Biochemist: The surface this nanobody covers is mostly loops, with some strand and a little helix, on a DUF2141 domain-containing protein from Pseudoalteromonas.

The target is: MTKHLTRTTALACILAALSTSAMAQDLTITFSGLAHHSGTLKLVGYDSPASFTQQQAWRVAEQHVSGTKPELILRDIEPGQYSFMVYQDLNNDGRLNRNRFGLPTEPYGFSNNATLTGAPQFPQLAVQVTQQNESLEIRLR

The starting binder is: QLQLVESGGGLVQAGGSMRLSCAASRNIENYYMGWHRQAPGKQRELVAKIENDRTDYADSVKGRFTISRDNTKNTVYLQMNSLKVEDTAVYYCAAVFWLYPKVYWGQGTQVTVSS

The predicted pose of the binder on its target:
Amino acid sequence: MTKHLTRTTALACILAALSTSAMAQDLTITFSGLAHHSGTLKLVGYDSPASFTQQQAWRVAEQHVSGTKPELILRDIEPGQYSFMVYQDLNNDGRLNRNRFGLPTEPYGFSNNATLTGAPQFPQLAVQVTQQNESLEIRLR
Amino acid sequence: QLQLVESGGGLVQAGGSMRLSCAASRNIENYYMGWHRQAPGKQRELVAKIENDRTDYADSVKGRFTISRDNTKNTVYLQMNSLKVEDTAVYYCAAVFWLYPKVYWGQGTQVTVSS
């Protein structure tokens, strides 16, 4: 006999659509994998594939590194998809240091902690900001 | 993807001048840009680089070559003065998106300096 109600599995699909809010909120970005605990984190954010392709920053921000758990707070963020790129300006000269081929020699990271084989594209880096997702972590490498 | 097309090369007598151009297929404002060259049988070497308004040059070309950029035309230039036979090479434009560690190369333009 086996006339059980075996449909409790459909319940999981219904919950994904409830996280819409028109209200702006703060987004906390934490950073991990720092080999150096000094300098300044320099972050650029993009709010659409078009702004990313055109390299038109939606926001820029920076955070001095003064400890083991740096955080950066972006305020007044609408719900949506965003991508971020960051580097650690180790000598505070305001620039990304590079070798003779132009490749970065300072730590850097991408949202979604993406592993890339070419220039980044917005979907690879995109993270969803919602009321239930008010933080994200970017690993430096 | 970013495409780079060099132009302006050709034959020039020693002591002469030549200007190379590198046209990019998109905005280059957030790119490190550079010129490299490769003479026959030699390794490719950096000649000049520019990021924002900072420039730097190989010792062999300092005072003779000038790199510049026009972001409104998505173009990087190399002005080469007092050319020497030793400057004979294929000249390549290079670009690196400021944070991503990949070099985009053009196909190169030949510069031949005759004595």

How are variants judged?

Structural biologist: Every structure and every verdict on binding is computed, not measured. Each step is compared with the template, the best design so far.

Biochemist: What does the replacement Y104Q do in CDR3?

Structural biologist: Predicted affinity is about the same, so the template stays. The tyrosine only grazes target A119, and glutamine makes no lasting contact.

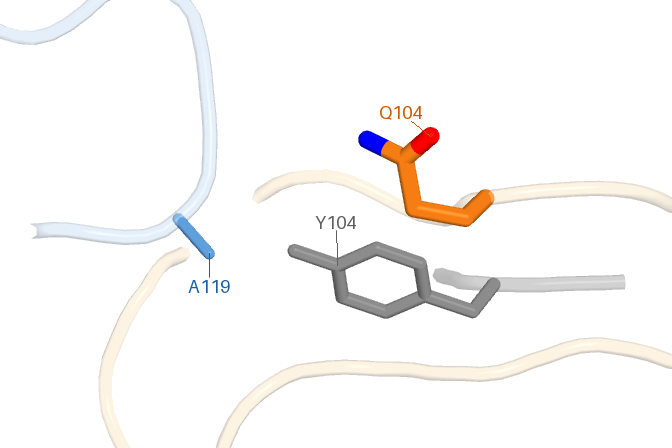
Y104Q near target A119, with the old side chain gray, the new one orange and target residues blue. The close-ups each come from a single predicted structure, whose polar contacts are dashed; some don't hold up in repeat predictions, and the text doesn't count them.

Biochemist: And Y100R, in the same loop?

Structural biologist: A large predicted loss. The tyrosine lies against target L116, G118, A119 and P120 and hydrogen-bonds to the G118 backbone. A flexible, charged arginine probably suits that largely nonpolar loop poorly, though the variant cannot be placed reliably.

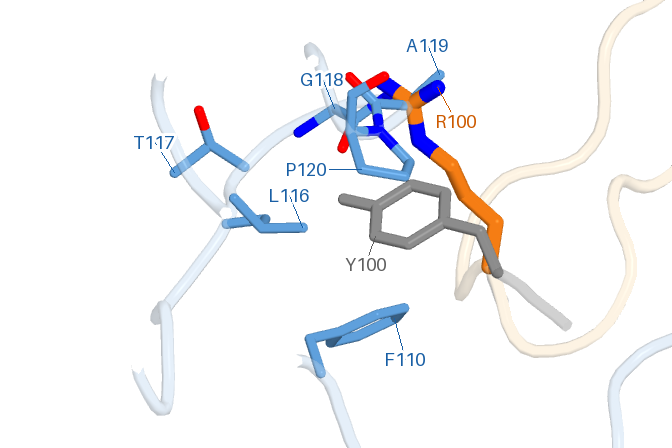
Y100R laid onto the earlier pose, with target F110 and L116 through P120.

Biochemist: What about E29K/M33V in CDR1?

Structural biologist: The pair comes out far ahead in the prediction and becomes the template. Lysine hydrogen-bonds to the backbone of target Q54, where glutamate had no stable partner. Binder position 33 has none before or after, and binder L99 loses target L96. The new bond may help, but neither replacement is tested alone.

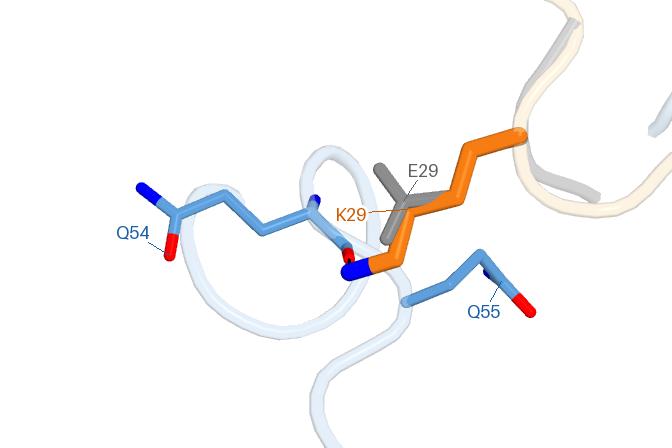
E29K with target Q54 and Q55, the old binder laid onto the new pose.

Biochemist: N52G, in CDR2?

Structural biologist: The prediction is level, and asparagine stays. Neither residue engages the target steadily, although binder L99 regains target L96.

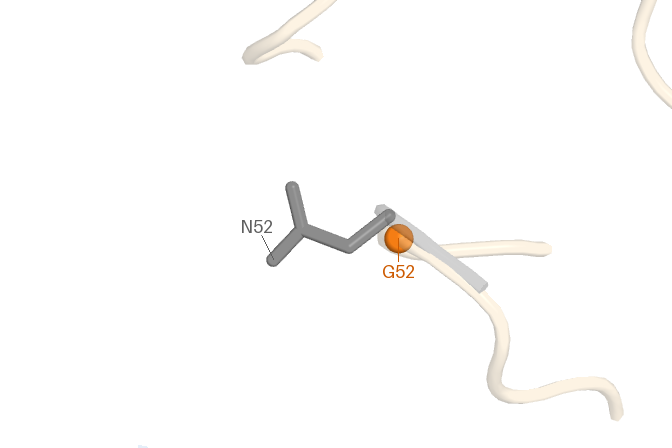
N52G, with no target residue close enough to draw.

Biochemist: How does W98F fare in CDR3?

Structural biologist: It is computed to be favorable and is carried forward. The smaller ring keeps target M85 and Y87 and trades target V44 for L96, while the backbone hydrogen bond to target R98 persists. Phenylalanine may fit this hydrophobic patch more comfortably.

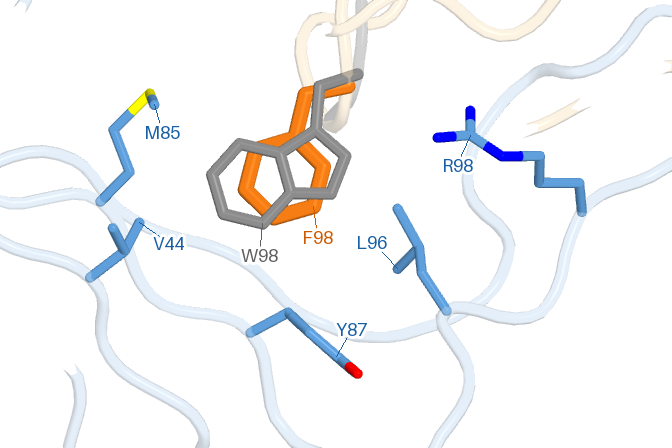
W98F among target V44, M85, Y87, L96 and R98.

Biochemist: And nearby V96L?

Structural biologist: No real predicted change, so valine remains. Leucine keeps target G102 and adds L103, and binder K102 bonds to the target T117 backbone. Binder E51 and L99 lose their packing against target R98 and Y87, respectively, perhaps offsetting that.

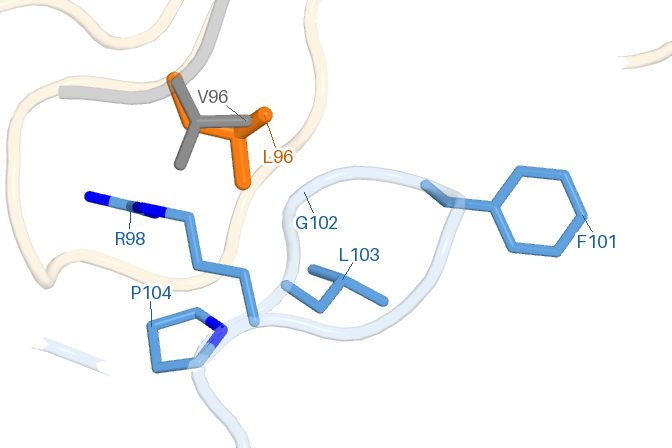
V96L beside target R98 and F101 through P104.

Biochemist: What happens with Y104W?

Structural biologist: It ties with the template in the prediction and is not kept. Tyrosine by now hydrogen-bonds to the backbone of target A119; tryptophan instead rests against G118 and A119, while binder E51 loses its packing with target R98. It looks like an even exchange.

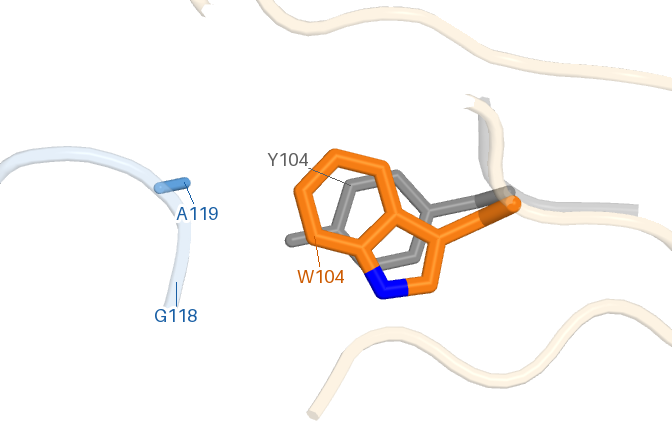
Y104W with target G118 and A119.

Biochemist: And the same replacement in CDR1, Y31W?

Structural biologist: That gives a better predicted binder and a new template. Tyrosine only brushes target A119, whereas the larger indole sits against it, plausibly burying more surface. Binder Q1 also gains contact with target G118 and a bond to the A119 backbone, although binder N30 loses its bond to target Q55 and binder L99 leaves target Y87.

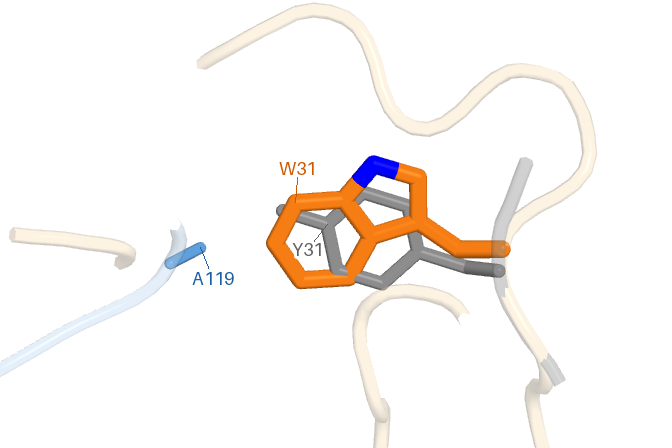
Y31W beside target A119.

Biochemist: Next, V96T/Y100F?

Structural biologist: Predicted affinity is far lower. Threonine still meets target G102, and phenylalanine still covers target F110 and L116 through P120, but the tyrosine's hydrogen bonds to the L116 and G118 backbone vanish. The missing hydroxyl is the likely cause, though the more polar threonine may contribute.

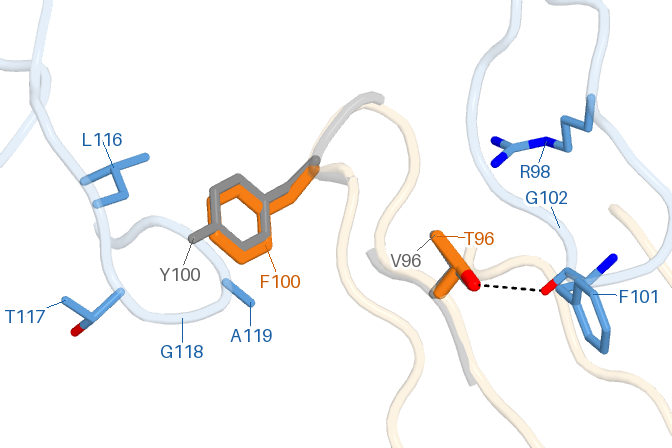
V96T/Y100F with target R98, F101, G102 and L116 through A119.

Biochemist: What about P101L/V103M, also in CDR3?

Structural biologist: It comes out far behind in the prediction. The pose shifts: binder position 101 moves from target Y108 to P104, and binder position 103 from target F101 and L103 to G102. Binder Q1 and W31 lose target A119, while binder D56 gains a salt bridge to target R95. Proline may hold the loop in shape, but the two effects cannot be separated.

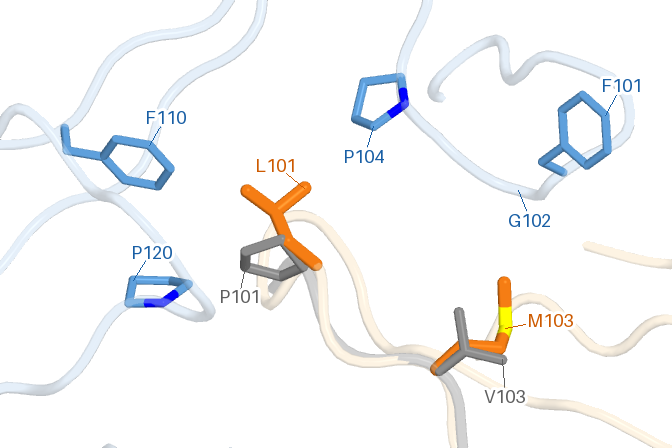
P101L/V103M with target F101, G102, P104, F110 and P120, the old binder laid onto the new pose.

Biochemist: And Y100H?

Structural biologist: It is computed to be strongly unfavorable. Histidine keeps the bond to the target G118 backbone but loses the one to L116, along with contact to target F110 and T117. The smaller ring seems unable to match tyrosine's reach.

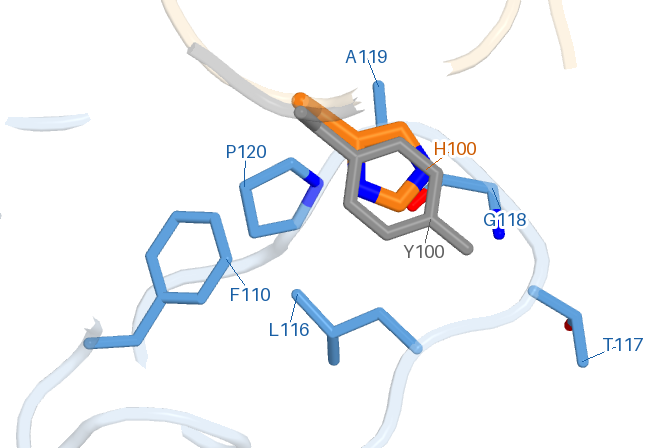
Y100H against target F110 and L116 through P120.

Biochemist: How about F98P/L99I?

Structural biologist: A poorer predicted binder. Proline retains the backbone bond to target R98 but gives up the ring's contacts with target M85, Y87 and L96. Isoleucine swaps target V86 for M85, and binder Y100 loses its bond to target G118. Uncovering the hydrophobic patch is a plausible cost.

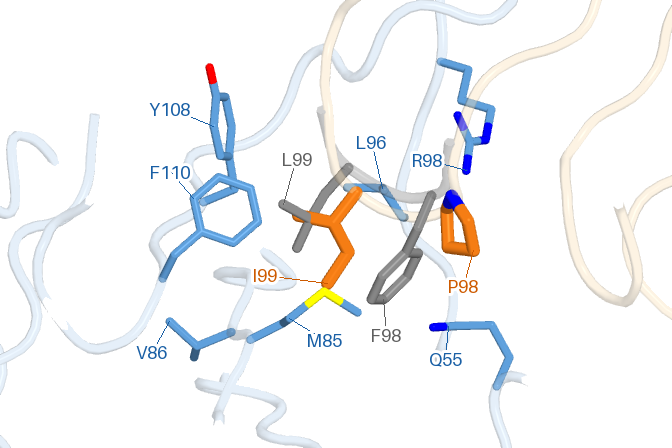
F98P/L99I with target M85, V86, L96, R98, Y108 and F110.

Biochemist: What does R54Y do in CDR2?

Structural biologist: Predicted affinity hardly moves, so arginine stays. Both side chains lie against target R95. Tyrosine removes a close pairing of positive charges, and the contacts do not explain why that brings no benefit.

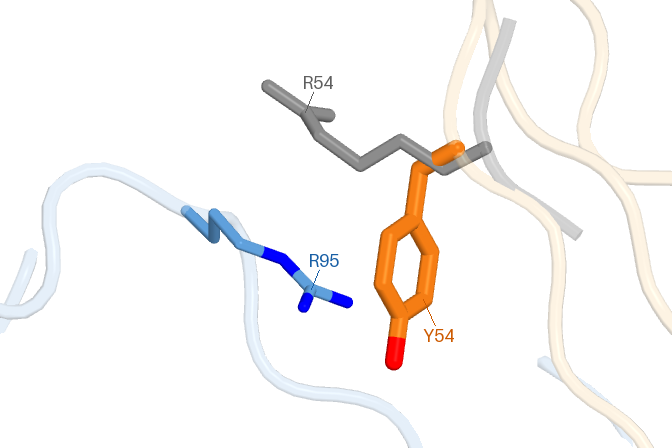
R54Y beside target R95.

Biochemist: And V96N/Y100L?

Structural biologist: The predicted loss is large. No reliable pose emerges, so the new contacts are unknown. Leucine cannot supply tyrosine's side-chain hydrogen bonds, and asparagine is polar where valine met target G102; either could matter.

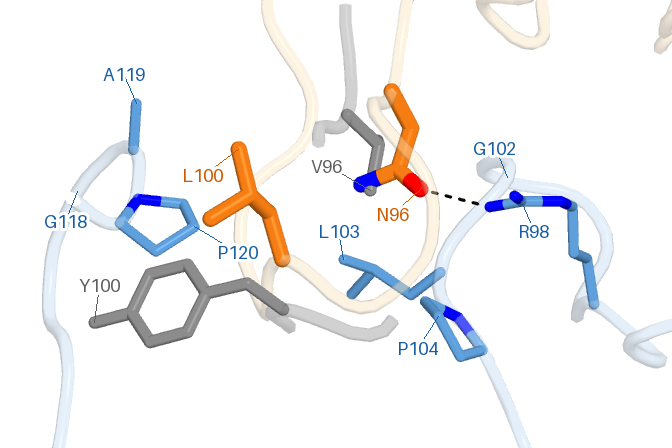
V96N/Y100L with target R98, G102 through P104 and G118 through P120.

Biochemist: What about R26Q/V103Y, spanning CDR1 and CDR3?

Structural biologist: It is a far poorer predicted binder. Glutamine drops a marginal contact with target Q121. Tyrosine keeps target F101 and L103 and even bonds to the F101 backbone, but binder H36 loses target F101, and binder V96 slides from target G102 to L103. The bulky ring may disturb its neighbors, though this step does not isolate it.

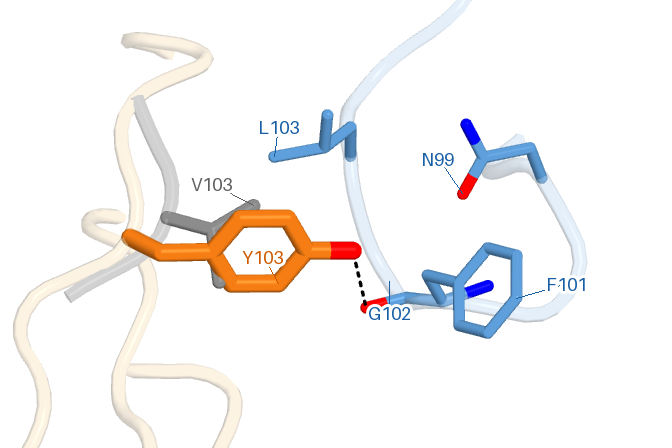
V103Y with target N99, F101, G102 and L103.

Biochemist: And F98Y/L99I?

Structural biologist: A predicted gain, and both are kept. Tyrosine preserves phenylalanine's contacts. Isoleucine holds target Y108 and F110 and exchanges V86 for M85, Y87 and L96, while binder Q1 loses its contacts. Since L99I also accompanied proline, the difference between those variants rests on binder position 98, but the gain over the template belongs to the pair.

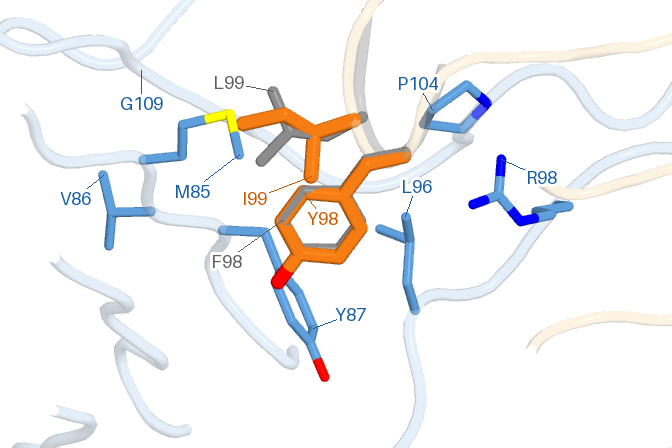
F98Y/L99I among target M85, V86, Y87, L96 and R98.

Biochemist: Which design is best overall?

Structural biologist: The one carrying E29K/Y31W/M33V/W98Y/L99I, far ahead of the start in the prediction, with a confidently modelled interface.

Its sequence is: QLQLVESGGGLVQAGGSMRLSCAASRNIKNWYVGWHRQAPGKQRELVAKIENDRTDYADSVKGRFTISRDNTKNTVYLQMNSLKVEDTAVYYCAAVFYIYPKVYWGQGTQVTVSS

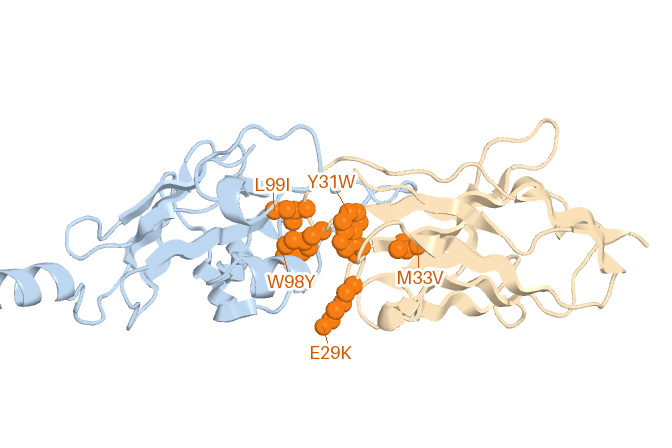
The final complex, target pale blue and binder pale orange, with side chains that differ from the start as orange spheres.

Biochemist: So what does this target want from a binder?

Structural biologist: The predictions favor an interface carried by CDR3. They want tyrosine at binder position 100, packing along the target's L116 to P120 loop and bonding to its backbone. Phenylalanine or tyrosine at binder 98, with an aliphatic residue at 99, covers target M85, Y87, L96, Y108 and F110. In CDR1 they favor binder W31 against target A119, and binder K29 and V33 together.

Binder positions 52, 54 and 104 tolerate the replacements tried. The predictions argue against replacing binder Y100 and, from paired replacements only, against proline at binder 98, a polar residue at 96, losing proline at 101 or enlarging valine at 103.